Scientist: The target is a nucleotidyltransferase domain-containing protein from Bacteria.
Target sequence: MPELQVEPKDLRIIQRILRTLVPGMEVWAFGSRVHGENLKPFSDLDLVVISPVPLPCLQMLDLKEAFTESDLPFKVDLLDWSTLGESFRKKIAQSYLVVQLS
Starting nanobody: QVQLQESGGGLVQAGGSLRLSCAASGSTSGIHGMGWYRQAPGKQRELVAAILTLGITVYANSVKGRFTISRDNAANTVYLQMNSLKPEDTAVYYCNVKIARSLGYLEDYWGQGTQVTVSS

This is the structural model for those sequences.
Amino acid sequence: MPELQVEPKDLRIIQRILRTLVPGMEVWAFGSRVHGENLKPFSDLDLVVISPVPLPCLQMLDLKEAFTESDLPFKVDLLDWSTLGESFRKKIAQSYLVVQLS
Amino acid sequence: QVQLQESGGGLVQAGGSLRLSCAASGSTSGIHGMGWYRQAPGKQRELVAAILTLGITVYANSVKGRFTISRDNAANTVYLQMNSLKPEDTAVYYCNVKIARSLGYLEDYWGQGTQVTVSS
């Protein structure tokens, strides 16, 4: 059964930031911390906010800054679903985990 | 436990249409997505179409424009309308249901599969 490849303490930090800055929005994790391929201790965490329309620029900036200023031992790459191309969306949809429900 | 009941498969001539359905029952709270995969002999199972939360749909390139996925949320049922069928669409089609866990955990449930055969 797949689990997000982060420590429980780090997951709590991630979830707190998301709950605070994008409350009520669905967020998925994808990439190496989901499928495990080429995973290294400092591999980035790939997150995408599942927004039907582009997020306000200030909201996305605040979210990115919160992750940068956090105690997480890795970078968080944040994407906005509404801005992604169809091919990338299909790849994400085949292998992801939900880190916040709407 | 989630149980999946698939129906609608069978034999059809090329250019024809079929509609697959899959009803989920049991512990269905938290359904995040429903979809269809297929597997032809000697090939890997591949995603055909999925419908996710917020109505997001995903299609394989090979079926785009010919297949349409939809769901009835009240009945926890997903449908796949397959038009302009080709012999290359011949495969066992599997219903897939994804149920989200609150801690970054996603459970997959699979149907037993329904055969679709497209004759030339």
């Amino acid at each position: 059964m797949p689990e997000l490849q982060v420590e429980p303490k780090d997951l709590r930090i991630i979830q707190r930031i998301l709950r605070t800055l994008v409350p009520g929005m669905e967020v998925w994790a994808f990439g190496s911390r989901v499928h495990g391929e080429n995973l290294k201790p400092f591999s980035d965490l790939d997150l995408v906010v599942i927004s039907p329309v582009p997020l306000p620029c200030l909201q996305m900036l605040d979210l990115k800054e919160a992750f940068t200023e956090s105690d997480l031992p890795f970078k968080v790459d944040l994407l906005d679903w509404s801005t992604l191309g169809e091919s990338f969306r299909k790849k994400i949809a085949q292998s992801y985990l939900v880190v916040q429900l709407s | 436990q989630v149980q999946l009941q698939e129906s609608g498969g069978g034999l059809v001539q090329a250019g024809g249409s079929l509609r697959l359905s899959c009803a989920a029952s049991g512990s269905t709270s938290g359904i995040h997505g429903m979809g269809w995969y297929r597997q032809a002999p000697g090939k890997q199972r591949e995603l055909v179409a999925a419908i996710l939360t917020l109505g997001i749909t995903v299609y394989a390139n090979s079926v785009k424009g010919r297949f349409t996925i939809s769901r009835d949320n009240a009945a926890n049922t997903v449908y796949l309308q397959m038009n302009s069928l080709k012999p290359e669409d011949t495969a066992v089609y599997y219903c897939n249901v994804k149920i989200a866990r609150s801690l970054g955990y996603l459970e997959d449930y699979w149907g037993q599969g329904t055969q679709v055969t497209v004759s030339s």
Every outcome and contact we discuss here is a structure prediction model's reading of the interface, not something measured at the bench. The first variant carries L52W and G104V. Does it gain or lose affinity for the target compared with the starting design?

Colleague: Counting sequentially along the nanobody chain, Leu52 is in CDR2 and Gly104 in CDR3. The model settles on no clear placement for the starting design, so their old contacts are unknown. The variant is predicted to gain affinity. Trp52 now lies against the target's Trp28, Ala93 and Tyr96 and hydrogen-bonds to Tyr96. Val104 rests on Leu11 and Val99, and its backbone pairs with that of Val98. Both substitutions add nonpolar surface, which probably suits these largely nonpolar neighbors, but their shares can't be separated. This variant becomes the running best.

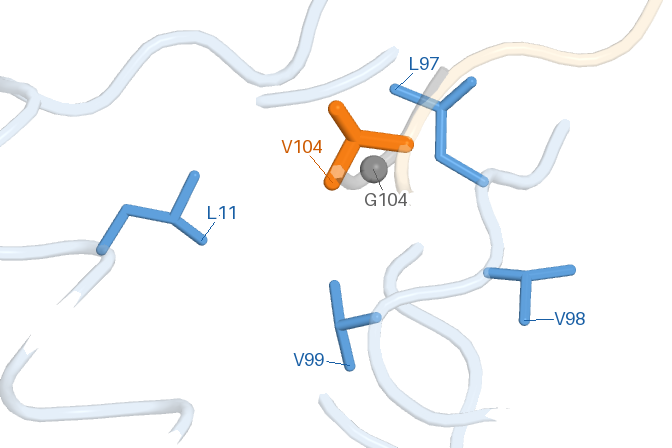
Close-up of G104V, with the old side chain gray, the new one orange and target residues Leu11, Leu97, Val98 and Val99 blue. Here and below, any dashes link polar atoms that lie close in one sampled model; only those that persist from model to model count as bonds in the text.

Scientist: Next, H32R, I56L and L106N together. Does binding to the target drop?

Colleague: In the running best, His32 in CDR1 hydrogen-bonds to the target's Glu26 and Tyr96 and also lies against Tyr96 and Val98. Ile56 in CDR2 touches Trp28, Ile50 and Trp81, and Leu106 in CDR3 touches Tyr96 and Val98. Yes, predicted binding drops, and by a lot. The model no longer finds a dependable placement, so there are no new contacts to read. Asn106 puts a polar group where a nonpolar one sat, a plausible contributor, but three substitutions changed at once. The running best stays.

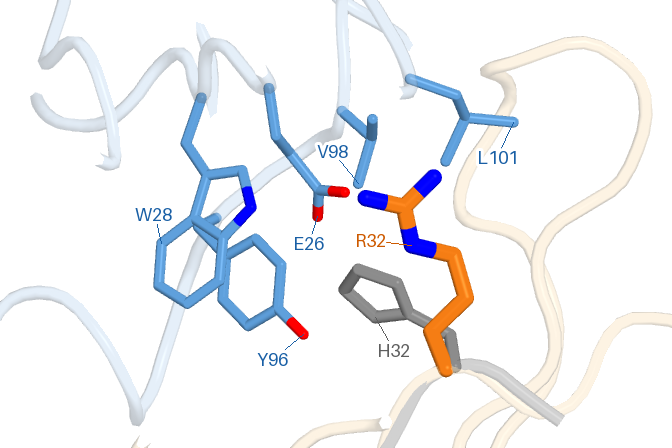
Close-up of H32R, the variant laid onto the earlier design's pose, with target residues Glu26, Trp28, Tyr96, Val98 and Leu101.

Scientist: What about T57I with L106Y: is the effect on affinity positive, negative or null?

Colleague: Thr57, in CDR2, has only a slight contact with the target's Glu86, while Leu106 rests on Tyr96 and Val98. The predicted effect is negative, and large. The placement is lost again. Tyr106 is bulkier than leucine and may not fit, though this pair can't say which substitution matters. The running best is unchanged.

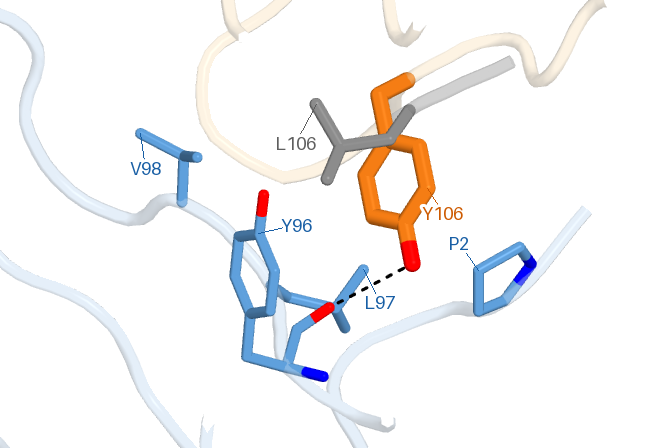
Close-up of L106Y, with target residues Pro2, Tyr96, Leu97 and Val98.

Scientist: Now a single substitution, I56A. What is the consequence for target engagement?

Colleague: Ile56 sits among the target's Trp28, Ile50 and Trp81. Engagement is probably much weaker, on the model's reading, with no reliable placement left. Here the substitution stands alone, so the loss belongs to it. Alanine keeps the nonpolar character but is much smaller, so it likely fills too little of the space between those residues. The running best stays.

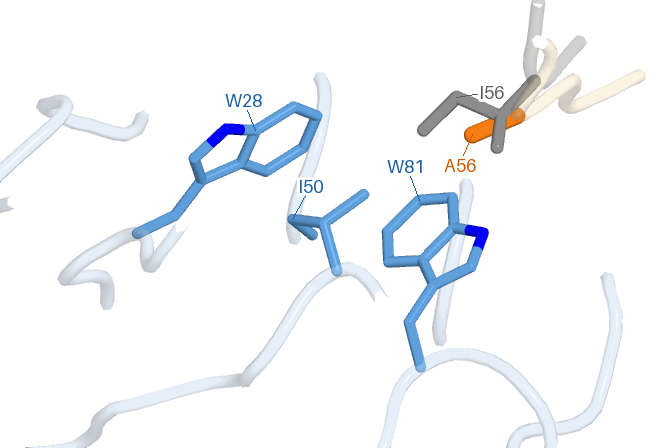
Close-up of I56A, with target residues Trp28, Ile50 and Trp81.

Scientist: Another single one: Y105V. Can this variant out-bind the running best?

Colleague: Tyr105, in CDR3, touches the target's Met1 and Glu3 and hydrogen-bonds to Glu3. Yes, the prediction is that it can. Yet Val105 keeps only the contact with Met1, so the contacts don't explain the gain. What they do show is that the tyrosine's hydrogen bond isn't needed. Y105V is carried forward.

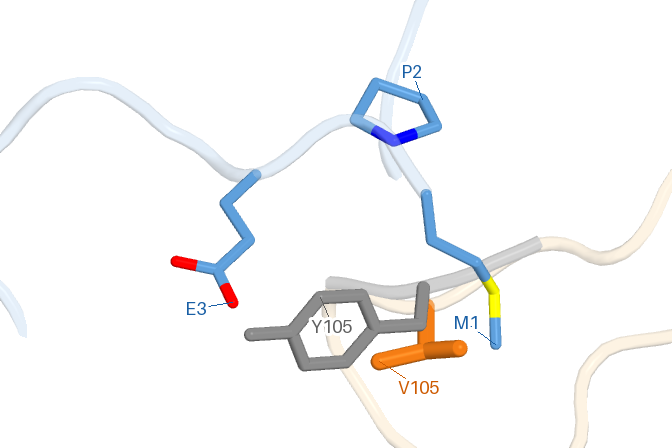
Close-up of Y105V, with target residues Met1, Pro2 and Glu3.

Scientist: Then three in CDR2: L54F, V58L and Y59F. Enhancing, neutral or detrimental for interface affinity?

Colleague: Leu54 touches the target's Glu26 and Ile50. Val58 lies against Trp81, Arg89 and Lys90, and Tyr59 gives a backbone hydrogen bond to Glu86. The set is predicted to be enhancing. Phe54 keeps its old contacts and adds Trp28, which may reflect the larger aromatic ring. Leu58 gives up Trp81, and Phe59 is left with slight contacts to Glu86 and Lys90. Elsewhere Leu103 picks up Val98, while Ile56 loses Trp28 and Ile50 and Leu47 loses Gln94. The credit belongs to the set, and all three enter the running best.

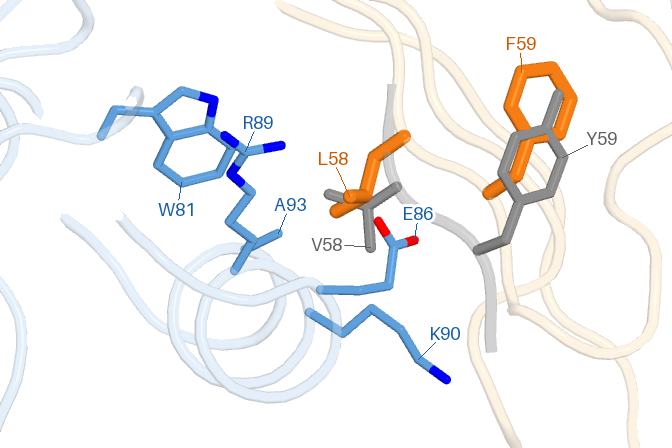
Close-up of V58L and Y59F, with target residues Trp81, Glu86, Arg89, Lys90 and Ala93.

Scientist: Does the variant with I56L and L103F gain or lose affinity compared with the running best?

Colleague: Ile56 now touches only the target's Trp81, and Leu103 in CDR3 lies along Val98, Val99, Gln100 and Leu101. Neither, by the prediction: affinity is conserved. Leu56 touches Ile50 as well as Trp81. Phe103 reaches Gln15 and keeps Val99 and Gln100, but leaves Val98 and Leu101. All four side chains are sizeable and nonpolar, which probably explains why the swaps are tolerated together. The running best stays.

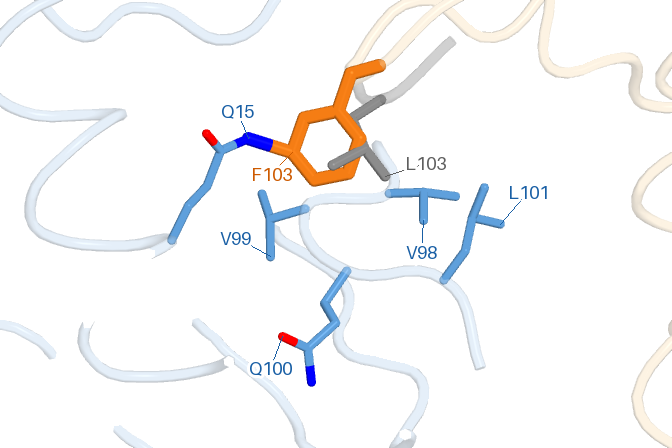
Close-up of L103F, with target residues Gln15, Val98, Val99, Gln100 and Leu101.

Scientist: Take W52L and F54L. Does binding to the target drop?

Colleague: Trp52 touches the target's Trp28 and Ala93 and hydrogen-bonds to Tyr96; Phe54 touches Glu26, Trp28 and Ile50. Yes, predicted binding drops. Leu52 keeps only Trp28, and Leu54 only Ile50. New hydrogen bonds to Lys90, from Asn61 and from the backbone of Phe59, don't make up for it. Losing two aromatic side chains from this patch is the likely cause, though the two aren't separated. The running best holds.

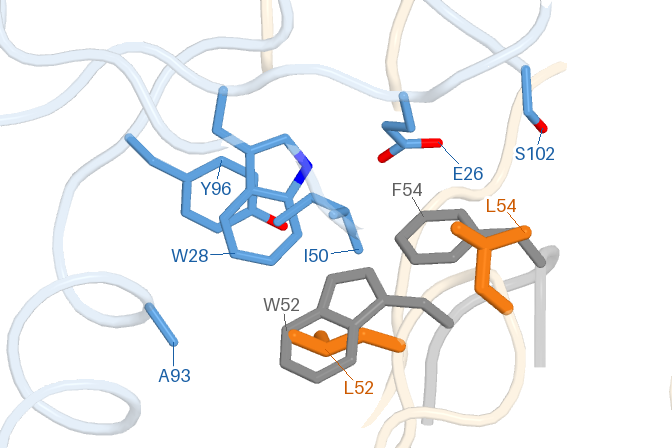
Close-up of F54L and W52L, with target residues Glu26, Trp28, Ile50, Ala93, Tyr96 and Ser102.

Scientist: L106F, on its own. Is its effect on affinity positive, negative or null?

Colleague: Leu106 rests against the target's Tyr96. The predicted effect is negative, and large, with the placement lost. Phenylalanine is just as nonpolar as leucine, so its extra bulk is the likelier problem. The running best stays.

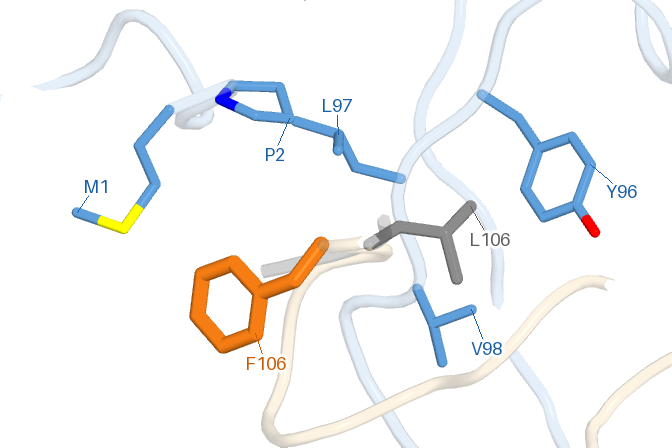
Close-up of L106F, with target residues Met1, Pro2, Tyr96, Leu97 and Val98.

Scientist: G55R, L58V and F59Y together. What is the consequence for target engagement?

Colleague: Gly55, in CDR2, has no lasting contact with the target. Leu58 touches Arg89 and Lys90, and Phe59 only grazes Glu86 and Lys90. Engagement is probably much weaker, as modelled. Yet Arg55 also finds no lasting contact, Val58 adds Trp81, and Tyr59 looks like Phe59. Leu103 does lose Val98 and Val99, while Leu106 gains Val98. Those shifts don't account for so large a fall, and no single substitution can be blamed. Nothing is carried forward.

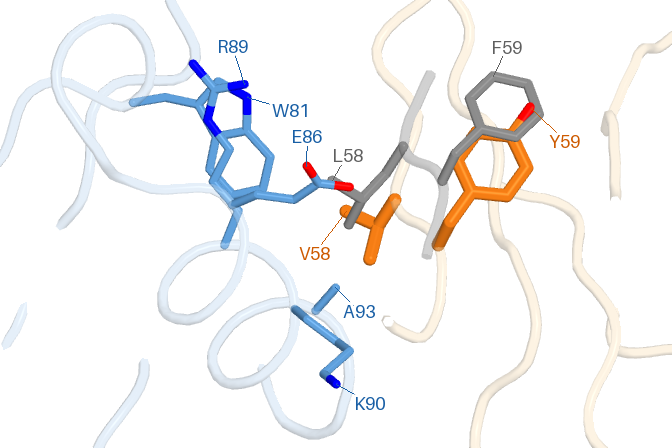
Close-up of L58V and F59Y, with target residues Trp81, Glu86, Arg89, Lys90 and Ala93.

Scientist: The same L58V and F59Y, now with H32N. Can this variant out-bind the running best?

Colleague: His32 hydrogen-bonds to the target's Glu26 and Tyr96 and lies against Trp28, Tyr96 and Val98. Leu58 and Phe59 are as before. No, it is predicted to fall short. Asn32 keeps both hydrogen bonds but none of the packing, perhaps because it has no aromatic ring. Val58 again adds Trp81, and Tyr59 makes a backbone hydrogen bond to Glu86. Phe54 also shifts, leaving Trp28 and Ile50 for Ser102, so the loss can't be pinned on position 32 alone. The running best stays.

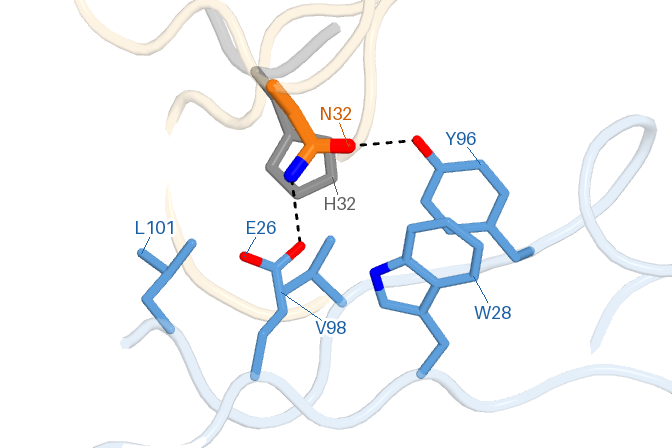
Close-up of H32N, with target residues Glu26, Trp28, Tyr96, Val98 and Leu101.

Scientist: F54L, L58V and A100R: enhancing, neutral or detrimental?

Colleague: Phe54 touches the target's Glu26, Trp28 and Ile50, Leu58 touches Arg89 and Lys90, and Ala100 in CDR3 has no lasting contact. The model calls this strongly detrimental. Leu54 loses Trp28, Val58 adds Trp81, and Arg100 lies against Val98 and Leu101. A charged side chain beside two nonpolar residues may be a poor match, but the three substitutions aren't separated. The running best stays.

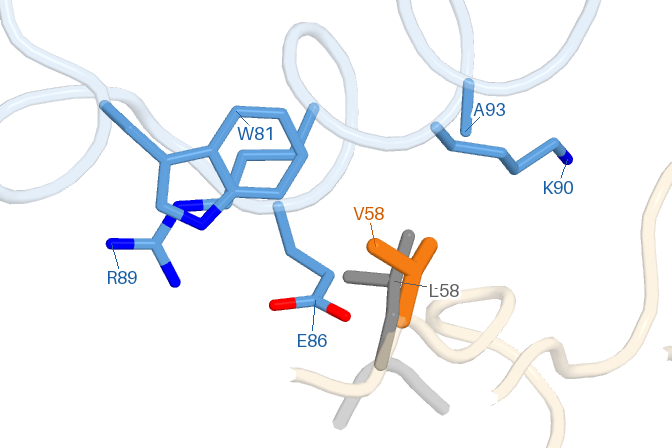
Close-up of L58V, with target residues Trp81, Glu86, Arg89, Lys90 and Ala93.

Scientist: L106Y again, this time alone. Does it gain or lose affinity compared with the running best?

Colleague: Leu106 still rests on the target's Tyr96. The variant is predicted to lose affinity, by a large margin, and the placement goes with it. Tyrosine, like phenylalanine, is bulkier than leucine, so size is again the likely trouble. The running best stays.

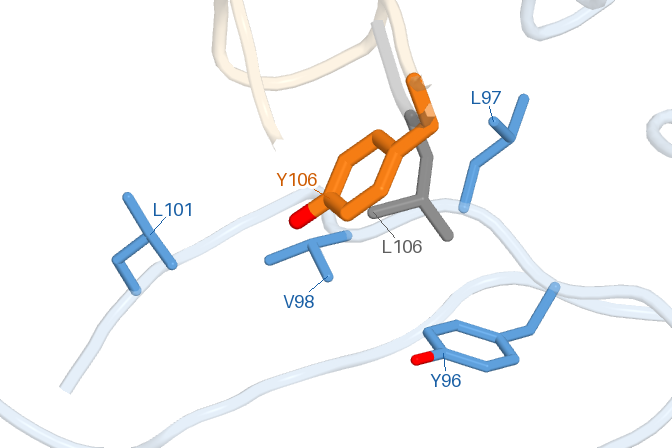
Close-up of L106Y, with target residues Tyr96, Leu97, Val98 and Leu101.

Scientist: L58V with A100V. Does binding to the target drop?

Colleague: Leu58 touches the target's Arg89 and Lys90, and Ala100 nothing lasting. No, predicted binding climbs. Val58 keeps both contacts and adds Trp81, while Val100 reaches Val98, a nonpolar match that probably helps. In the framework, Glu46 forms a salt bridge with Lys90, and Leu47 regains Gln94, with a backbone hydrogen bond. The pair shares the credit, and both substitutions enter the running best.

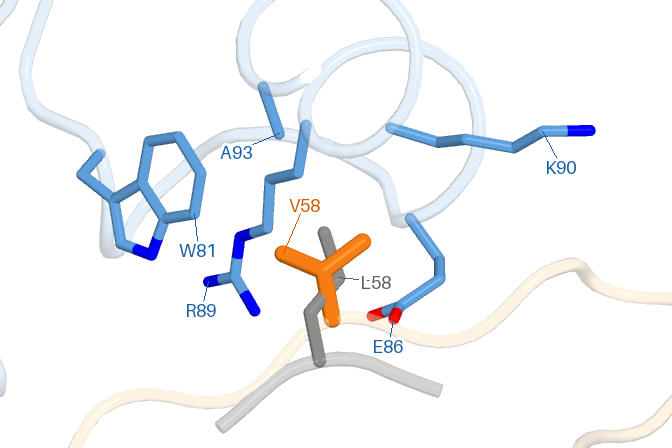
Close-up of L58V, with target residues Trp81, Glu86, Arg89, Lys90 and Ala93.

Scientist: I56L with K98M: positive, negative or null?

Colleague: Ile56 touches the target's Ile50 and Trp81, and Lys98, in CDR3, lies against Tyr96. The predicted effect is null. Leu56 adds Trp28, and Met98 stays on Tyr96. Phe54 loses Trp28, and Phe59 loses its backbone hydrogen bond to Glu86. Leucine and isoleucine are close in size and polarity, which fits the lack of change. The running best stays.

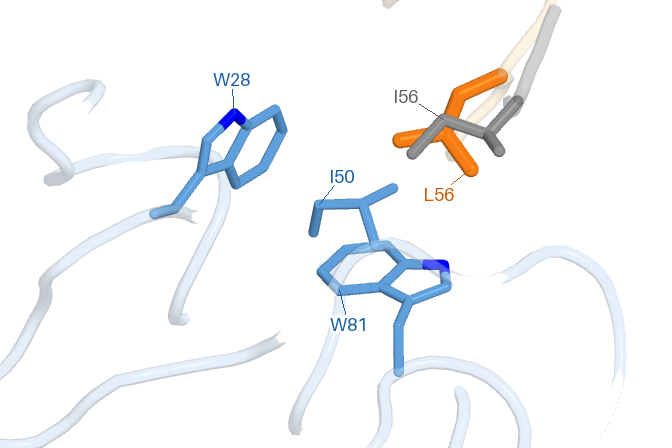
Close-up of I56L, with target residues Trp28, Ile50 and Trp81.

Scientist: And F59Y alone. What is the consequence for target engagement?

Colleague: Phe59 gives a backbone hydrogen bond to the target's Glu86. There is probably no change in engagement, by the prediction. Tyr59 makes the same bond, and since it comes from the backbone, the side chain likely matters little. The running best stays.

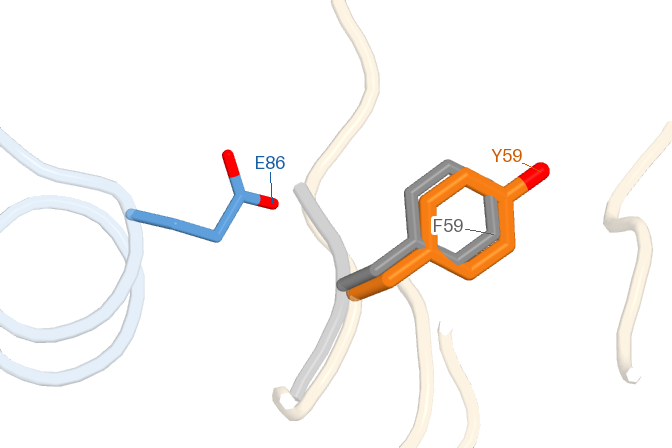
Close-up of F59Y, with target residue Glu86.

Scientist: So which design ends up on top?

Colleague: The one that took in L58V and A100V. Against the starting design it carries L52W, L54F, Y59F, A100V, G104V and Y105V, with Val58 back to the original residue. It is predicted to be far better than the start.
Final design: QVQLQESGGGLVQAGGSLRLSCAASGSTSGIHGMGWYRQAPGKQRELVAAIWTFGITVFANSVKGRFTISRDNAANTVYLQMNSLKPEDTAVYYCNVKIVRSLVVLEDYWGQGTQVTVSS

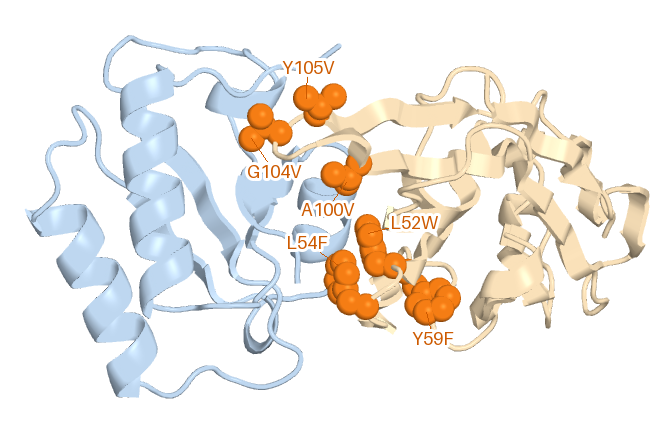
The whole final complex, target pale blue and binder pale orange, with the side chains that differ from the start as orange spheres.

Scientist: What does this target want from a binder?

Colleague: Mostly well-sized nonpolar side chains, with a few polar contacts around them. In CDR2, the predictions favor aromatics at 52 and 54, against the target's Trp28 and its neighbors, though those two were only tested in company. Position 56 needs a mid-sized nonpolar residue: isoleucine and leucine look interchangeable, and alanine is too small. Valine at 58 reaches Trp81, but was never tested alone. Phenylalanine and tyrosine serve equally at 59.

In CDR3, the firmest lesson is to keep Leu106, since phenylalanine and tyrosine each fail there on their own. Valine is favored at 105 over tyrosine. Valines at 100 and 104 meet the nonpolar strand around Val98 and Val99, though each arrived with a partner. Leucine or phenylalanine seems acceptable at 103, and lysine or methionine at 98.

In CDR1, keep His32, which combines hydrogen bonds with packing; both replacements did worse, though never alone. Glu46 and Lys64 pair with the target's Lys90 and Glu86, so those charges look worth preserving. Be wary of arginine at 55 or 100: both variants carrying it fell far behind, with other substitutions present.